Mutating a minibinder against a tyrosine-type recombinase/integrase

The target, from an uncultured Oscillibacter species: RDKQDIDRFLPYLGGYKLTELRPEHFRKLYAELRKQTSQNTGMPLSEYTVEGVHACLCGILSDAMEGGFLNHNPAWRTYKYSGKRKEKLVADEETVQKIIAALENESIKYETYYKLIIATGMRRGECCGLKWSDIDYERKSIHIQRNVVKITGEDIIVKDTKTAAGDRYVYFSPEMESLLKEYYRECVWQADAYEDRQLTADDFVFRKHDSQDPMTPSTFTWRFKLILKKNGLPEKLNVHSLRHSNASLLIANGADVATVAGLLGHSQPSTTLDIYTHAFDKNKKAASEALQRGLDI

The starting binder, of 86 residues: EITLKEYIINELENSLFYLDFFIKYKEYFEKNGASMSYEEFFKSQGLSDSDAKDFAENVELFYNYIGDEFFEEFDKYSELLERVKQ

The predicted pose of the binder on its target:
Amino acid sequence: RDKQDIDRFLPYLGGYKLTELRPEHFRKLYAELRKQTSQNTGMPLSEYTVEGVHACLCGILSDAMEGGFLNHNPAWRTYKYSGKRKEKLVADEETVQKIIAALENESIKYETYYKLIIATGMRRGECCGLKWSDIDYERKSIHIQRNVVKITGEDIIVKDTKTAAGDRYVYFSPEMESLLKEYYRECVWQADAYEDRQLTADDFVFRKHDSQDPMTPSTFTWRFKLILKKNGLPEKLNVHSLRHSNASLLIANGADVATVAGLLGHSQPSTTLDIYTHAFDKNKKAASEALQRGLDI
Amino acid sequence: EITLKEYIINELENSLFYLDFFIKYKEYFEKNGASMSYEEFFKSQGLSDSDAKDFAENVELFYNYIGDEFFEEFDKYSELLERVKQ
């Protein structure tokens, strides 16, 4: 399925720089696809096929956003759903709790990384770019201001965030604080024992073994797949699913749209609003009341 | 900075790079047993000291939990990479 979907969009969109993609490019693609005839049936391509291409593009561009290549998903909301919608792959609260329990069996580096994403909603590359100087234990805050990008065959790229939405603060609980302090002590010990140096505030929180280089985002992507498999958890989940679960849980606990957008670094409020409305579908009365209070309407 | 096509190629190549080292270790182990540590093996295949340690940390999880699906994923990514590069 993914192979067929890529074949359909790559001739039209593949040549655009990721940052040059605009919603009209996707809408034009969908219009062109609707003009085509399936070679298997001789009939026009089904709306289900066009929806599949949109879902594939959304997934790829969300992964690019999480990897630090994009600040937003330009394909989001470019497709009008026509009544039948597939269930989105979102980790519900029960599944998130199982993931949290499974993480306690991992090394403290991996436990800390994934729990940070669950707790704060930061992007995969932003978490890889975190330095100890970004953590303020007095305010219980983390300053998100850079991300890590890896391009095959090239050195790791550390990029400052370019937008006000990307440069933001997130906050952590006493439980997360305890874990960060425990991990910090491990990092201090490892720098002394294996690198014969003192850990400094300018060091990355998540470093390669015996190195000052940050971990690459793909290492955490692959480790997450292994953790899910080891624990019999849904293998279709990914690190992006953890971010989506954070947004959904914030909304379920009464966070307003602007607060969620600020915490997740969404540069377009419509991105956050879509999550907000979907998270409350099951409990429309409570969701509507929370939204109206958050927006003062 | 990169195109959508280049991004897809990059992600596929990163996945294949990761999978290739685990396949090489499985083939080595089947022929030679555990005559080298995981880290020594990955260094012998060209990984830096730090990358070899990172890969060695993950190899036990690979053997314990992935099995033959690993080769299926490798074949899937290899085929998709060929199509995208065309």
């Amino acid at each position: 399925r993914d192979k067929q979907d890529i074949d359909r969009f790559l001739p039209y969109l593949g040549g655009y720089k990721l940052t040059e993609l605009r919603p009209e490019h996707f809408r034009k693609l969908y219009a062109e696809l609707r003009k085509q005839t399936s070679q298997n049936t001789g009939m026009p391509l089904s709306e289900y096929t066009v929806e599949g291409v949109h879902a594939c593009l959304c997934g790829i561009l969300s992964d690019a956003m999480e990897g630090g290549f994009l600040n937003h998903n330009p394909a989001w909301r470019t497709y009008k759903y026509s009544g039948k919608r597939k269930e989105k792959l979102v980790a519900d609260e029960e599944t998130v709790q199982k993931i949290i329990a499974a993480l306690e069996n991992e090394s403290i580096k991996y436990e800390t990384y994934y729990k940070l994403i669950i707790a704060t909603g930061m992007r995969r590359g932003e978490c890889c770019g975190l330095k100890w100087s970004d953590i303020d234990y007095e305010r219980k805050s983390i300053h998100i201001q850079r991300n890590v990008v890896k391009i095959t065959g090239e050195d790791i790229i550390v990029k400052d965030t370019k937008t006000a939405a990307g440069d933001r603060y997130v906050y952590f609980s006493p439980e997360m604080e305890s874990l960060l302090k425990e991990y910090y002590r491990e990092c201090v010990w490892q720098a002394d024992a294996y690198e014969d140096r003192q850990l400094t505030a300018d060091d990355f929180v998540f470093r390669k073994h015996d190195s000052q280089d940050p971990m690459t985002p793909s290492t955490f992507t692959w480790r997450f797949k292994l953790i899910l498999k080891k624990n019999g958890l849904p293998e279709k989940l990914n690190v992006h699913s953890l971010r989506h679960s954070n947004a959904s849980l914030l909304i379920a606990n009464g966070a307003d749209v602007a607060t969620v957008a600020g915490l997740l670094g969404h540069s377009q409020p419509s991105t956050t609003l879509d999550i907000y409305t979907h998270a409350f579908d099951k409990n429309k009365k409570a969701a509507s009341e929370a939204l109206q209070r958050g927006l003062d309407i | 900075e990169i195109t959508l096509k280049e991004y897809i190629i990059n992600e596929l190549e990163n996945s294949l790079f990761y999978l290739d080292f685990f396949i090489k270790y499985k083939e080595y182990f089947e022929k030679n047993g555990a005559s080298m540590s995981y880290e020594e093996f990955f260094k012998s295949q060209g990984l830096s000291d730090s990358d070899a340690k990172d890969f060695a940390e993950n190899v036990e999880l690979f053997y314990n939990y992935i099995g033959d699906e690993f080769f299926e994923e490798f074949d899937k990514y290899s085929e998709l990479l060929e199509r995208v590069k065309q």

The binder's N-terminal segment lies on a hydrophobic patch around target Phe9, Leu18, Ile60 and Phe69. Its middle meets a helix bearing target Trp222, Arg223, Leu226 and Lys229, and its C-terminal helix reaches target Lys3 and Asp7. Every structure and outcome here is computed rather than measured. Residues belong to the binder unless introduced as the target's.

Step 1 applies L4K+D51R+E73D to the starting design. Leu4 sits against target Phe9, Leu13 and Leu18, Asp51 pairs with target Lys208, and Glu73 grazes target Trp222. Predicted affinity decreases sharply, and the mutations are dropped. No reliable pose emerges, plausibly because Lys4 brings charge into a hydrophobic patch while Arg51 faces another positive group.

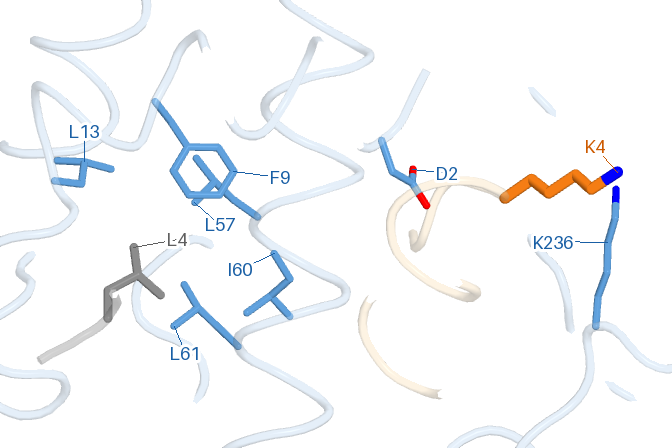
L4K overlaid on the earlier pose near target Phe9, Leu13 and Ile60, with the old side chain gray, the new one orange and target residues blue. Here and below, any dashes link polar atoms that lie close in one sampled model; the description keeps to bonds found in a majority of the models.

Step 2 is E13Y+S15R+E73K. Glu13 rests on target Thr152, while Ser15 and Glu73 brush target Trp222. Predicted affinity is about unchanged, so the starting design remains the running best. Tyr13 keeps its contact, Arg15 grazes target Asp63 and Trp222, and Lys73 has no steady partner, suggesting peripheral positions.

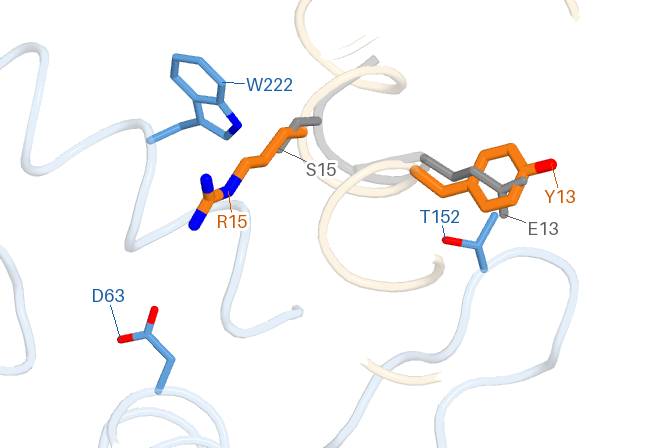
E13Y and S15R with target Asp63, Thr152 and Trp222.

Step 3 introduces S35P+N58L+E69D. Ser35 has no lasting target contact, Asn58 hydrogen-bonds to target Arg223, and Glu69 pairs with target Lys229. The combination is predicted to stabilize the complex greatly and becomes the running best. Leu58 lies against target Arg223 and Leu226, Asp69 keeps the salt bridge, and Pro35 stays off the interface. A better hydrophobic match at position 58 is the likeliest reason, although that mutation is not tested alone.

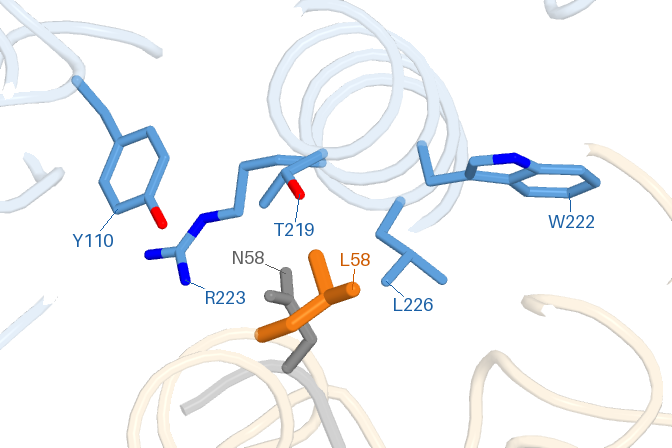
N58L with target Trp222, Arg223 and Leu226.

Step 4 tries T3S+S15A. Thr3 hydrogen-bonds to the backbone of target Gly14 and touches target Gly15, Tyr16 and Lys17; Ser15 skims target Trp222. This variant is expected to be a much weaker binder and is set aside. Ser3 keeps the hydrogen bond with less packing, and Phe70 loses contact with target Trp222 and Lys229. These changes do not clearly explain so large an effect.

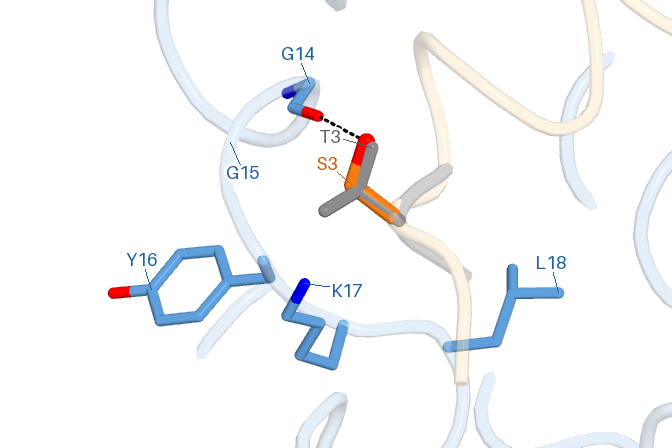
T3S beside target Gly14 through Leu18.

Step 5 makes I2W+Y7M+Y65D. Ile2 touches target Leu18 and Phe69, Tyr7 covers the same patch and hydrogen-bonds to the backbone of target Asp63 and Ala64, and Tyr65 lies along target Lys229 and Lys230. Predicted affinity decreases, and the running best stands. Met7 lacks those hydrogen bonds, the Trp2 side chain trades target Leu18 for target Ile151, and Asp65 retains both lysines. A poorer fit on the patch may be responsible.

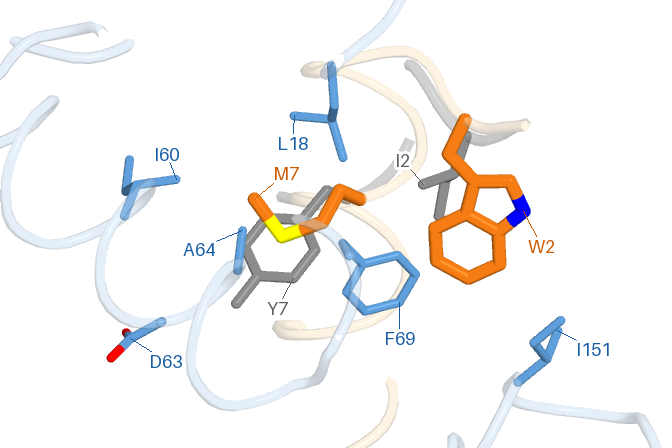
Y7M and I2W with target Leu18, Ala64, Phe69 and Ile151.

In step 6, I2V+F22D+D51E alters Ile2 on the patch, Phe22 on target Trp222, and Asp51 opposite target Lys208. The set is predicted to destabilize the complex severely and is discarded. The binder has no dependable placement. Substituting a carboxylate for an aromatic ring beside tryptophan seems the most disruptive change.

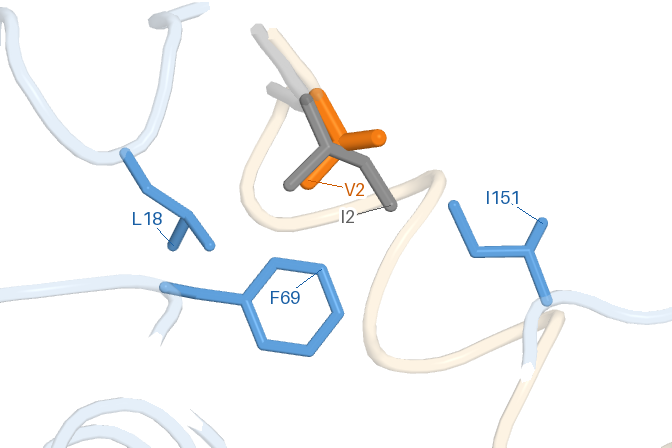
I2V with target Leu18, Phe69 and Ile151.

Step 7 is E1K+N14A+R83E. Glu1 grazes target Lys17 and Thr19, the Asn14 backbone hydrogen-bonds to target Thr152, and Arg83 pairs with target Asp7. A weaker binder is expected, so nothing carries forward. Ala14 loses the hydrogen bond, and Glu83 pairs with target Lys3 but sits near the like charge of target Asp7. Either could contribute.

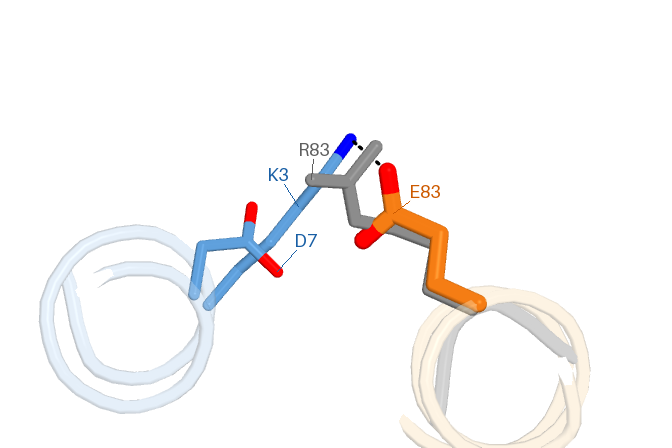
R83E with target Lys3 and Asp7.

Step 8 combines E1D+I2W+D54A. Glu1 is at the interface's edge, Ile2 is on the patch, and Asp54 hydrogen-bonds to the backbone of target His209. Predicted affinity decreases steeply, leaving the running best in place. Without a trustworthy pose the cause is uncertain, but alanine cannot make that side-chain bond, and tryptophan may again fit poorly.

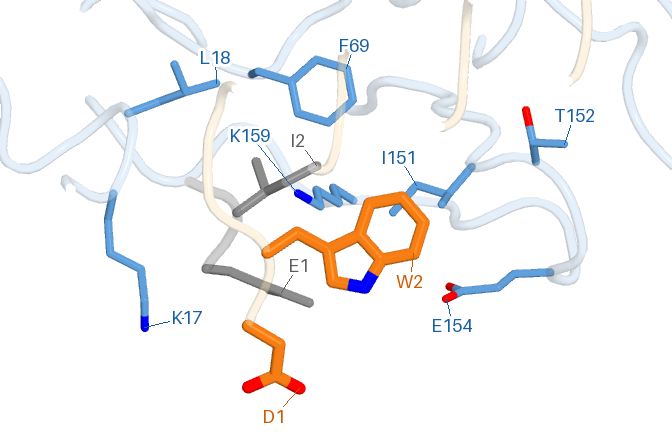
I2W and E1D overlaid on the earlier pose near target Lys17, Leu18, Phe69 and Ile151.

Step 9 tests N14A+K53T+E57F. Asn14 bonds to target Thr152, Lys53 touches target His209 and pairs with target Asp210, and Glu57 brushes target Tyr110 and Arg223. The result is expected to be a far weaker binder and is not kept. Ala14 loses the hydrogen bond, Thr53 loses the salt bridge, and Phe57 makes only glancing contact. Polar interactions appear to be surrendered for little packing in return.

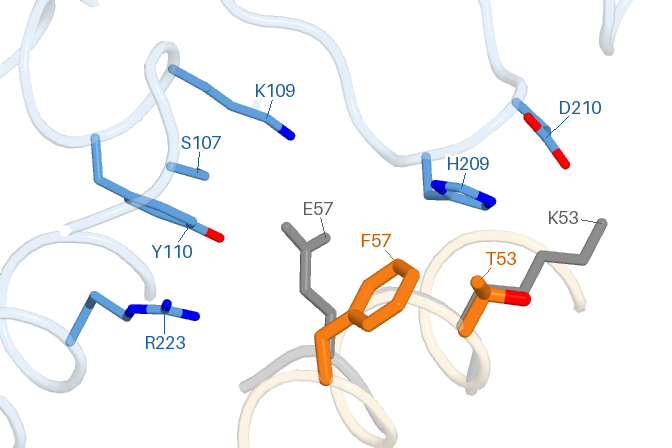
E57F and K53T with target Tyr110, His209, Asp210 and Arg223.

In step 10, T3S+L4Q+F22M changes Thr3 beside target Gly14, Leu4 in the patch, and Phe22 on target Trp222. These mutations are predicted to destabilize the complex strongly and are dropped. No pose is well defined. As in step 1, a polar side chain at position 4 is a reasonable suspect.

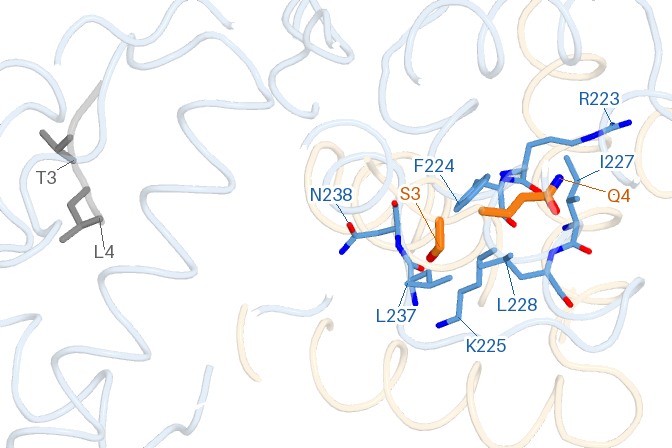
L4Q and T3S overlaid on the earlier pose, with target Arg223, Phe224 and Ile227 among the residues drawn.

Step 11 makes I2E+E57N+L80Q. Ile2 meets target Leu18 and Phe69, Glu57 has only light contacts, and Leu80 rests on target Lys3 and Ile6. Predicted affinity decreases greatly, and the running best holds. The binder's placement is uncertain, perhaps because hydrophobic side chains at both ends become polar together.

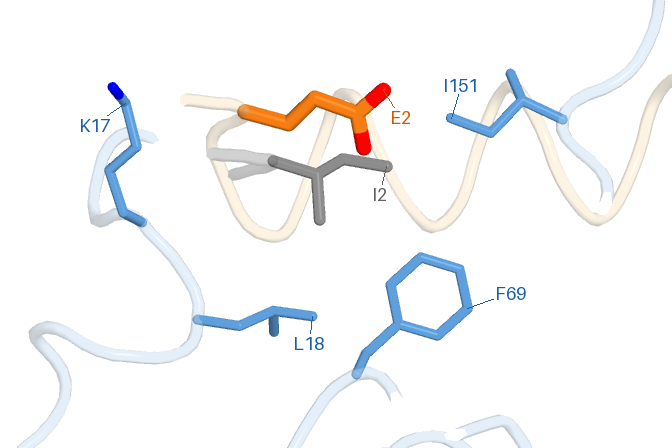
I2E overlaid on the earlier pose near target Leu18 and Phe69.

Step 12, E57H+L80F, revisits Glu57 near target Tyr110 and Leu80 on target Lys3 and Ile6. A much weaker binder is expected, and the pair is rejected. No reliable pose is available to explain why. Phenylalanine may be too bulky, or histidine may suit the basic surroundings less than glutamate does.

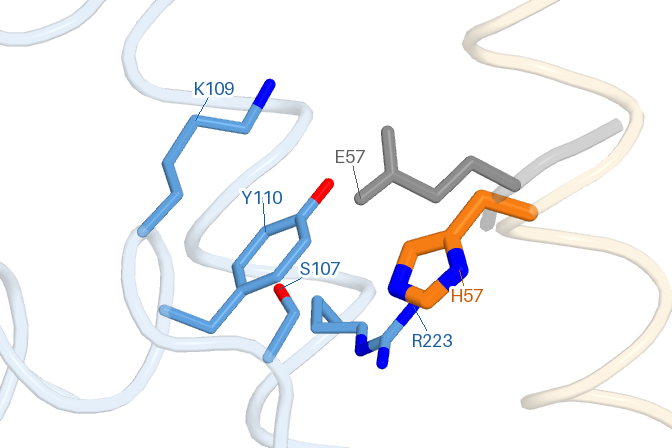
E57H overlaid on the earlier pose near target Lys109, Tyr110 and Arg223.

Step 13 is F62W+V84Y. Phe62 nestles among target Arg223, Leu226, Ile227 and Lys230, and Val84 touches target Leu10. The pair is predicted to destabilize the complex greatly and is not retained. Trp62 contacts only target Trp222 and Leu226, while Tyr84 adds contacts with target Ile6 and Asp7. The larger rings may disturb the existing fit more than their new contacts repay.

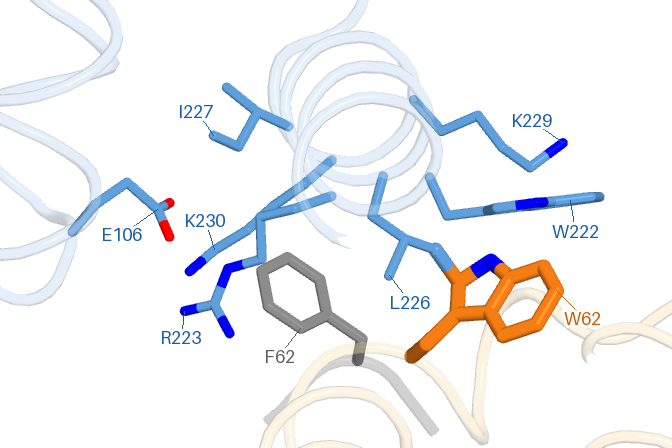
F62W with target Trp222, Arg223, Leu226, Ile227 and Lys230.

Step 14 introduces T3S+M36I+Y77K. Thr3 lies along target Gly14 through Lys17, whereas Met36 and Tyr77 have no steady target partner. Predicted affinity increases, giving a new running best. Ser3 retains only its hydrogen bond, and Ile36 and Lys77 stay off the interface, so the contacts do not explain the gain. T3S also appears in step 4, which shows the risk of blaming one member of a set.

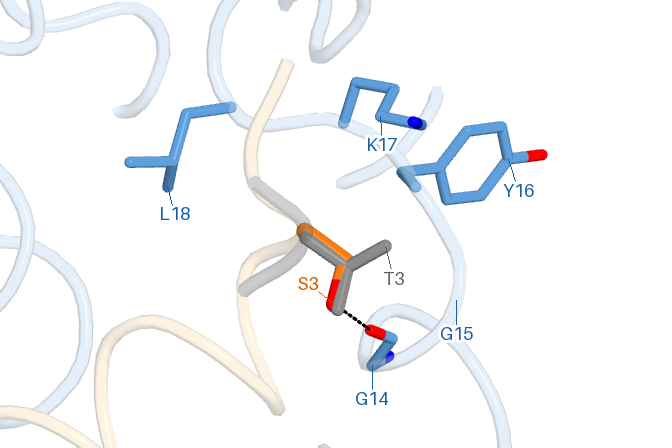
T3S with target Gly14, Gly15, Tyr16 and Lys17.

Step 15 tries F21Q+R83K. Phe21 makes no consistent target contact, while Arg83 touches target Lys3 and pairs with target Asp7. The variant is expected to be a stronger binder and becomes the running best. Lys83 preserves the salt bridge, and Gln21 remains without a partner. Elsewhere Phe22 reaches target Leu226 and Asp54 bonds to target Thr216, although other polar contacts disappear. The benefit may therefore be indirect.

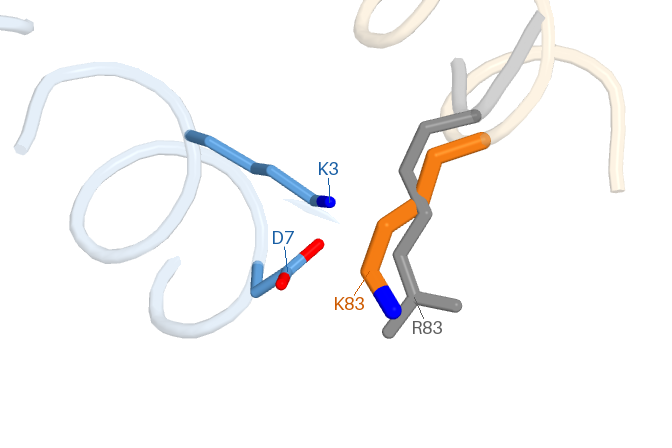
R83K with target Lys3 and Asp7.

Step 16 makes E1D+L58E. Glu1 skims target Lys17 and Thr19, and Leu58 sits among target Thr219, Trp222, Arg223 and Leu226. Predicted affinity decreases sharply, so both mutations are dropped. The pose shifts, and Glu58 contacts only target Thr219, while Asp1 behaves like its predecessor. This supports the inference that position 58 needs a hydrophobic side chain.

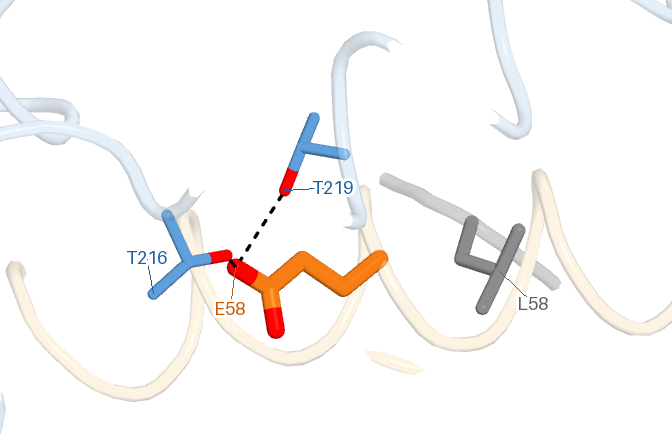
L58E with target Thr216 and Thr219, the old binder overlaid on the new pose.

Step 17 is S15D+E79S+V84A. Ser15 grazes target Trp222, Glu79 pairs with target Lys3, and Val84 now only brushes target Ile6 and Leu10. Predicted affinity hardly changes, and the running best stays. Asp15 rests on the tryptophan, Ser79 replaces the salt bridge with a hydrogen bond, and Ala84 keeps a faint contact. These positions seem to tolerate such exchanges.

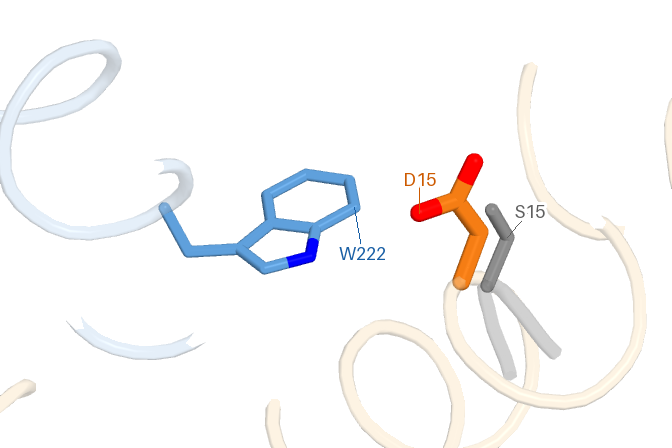
S15D with target Trp222.

The best design overall comes from step 15 and carries T3S+F21Q+S35P+M36I+N58L+E69D+Y77K+R83K. Its interface is confidently modelled, and it is expected to be a far stronger binder than the starting design.

Its sequence is: EISLKEYIINELENSLFYLDQFIKYKEYFEKNGAPISYEEFFKSQGLSDSDAKDFAELVELFYNYIGDDFFEEFDKKSELLEKVKQ

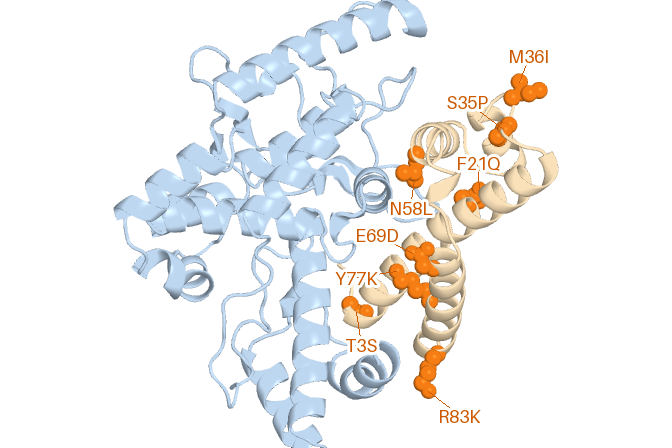
The final complex, with the target pale blue, the binder pale orange and side chains that differ from the start as orange spheres.

The predictions favor a binder that covers two hydrophobic surfaces. Aliphatic Ile2, Leu4 and Ile8, with aromatic Tyr7, occupy the patch around target Phe9, Leu18 and Ile60. Leu58 and the rings of Tyr18, Phe22, Phe62 and Phe70 cover the helix bearing target Trp222 and Leu226. Around these, the favored design keeps hydrogen-bonding Asn14, acidic residues at 54, 57 and 69 facing target lysines, leucine at 80, and a positive charge at 83 facing target Asp7. Although the mutations come in groups, the predictions argue against polar or charged replacements at 2, 4, 22, 58 and 80, and against extra bulk at 2, 62 and 80.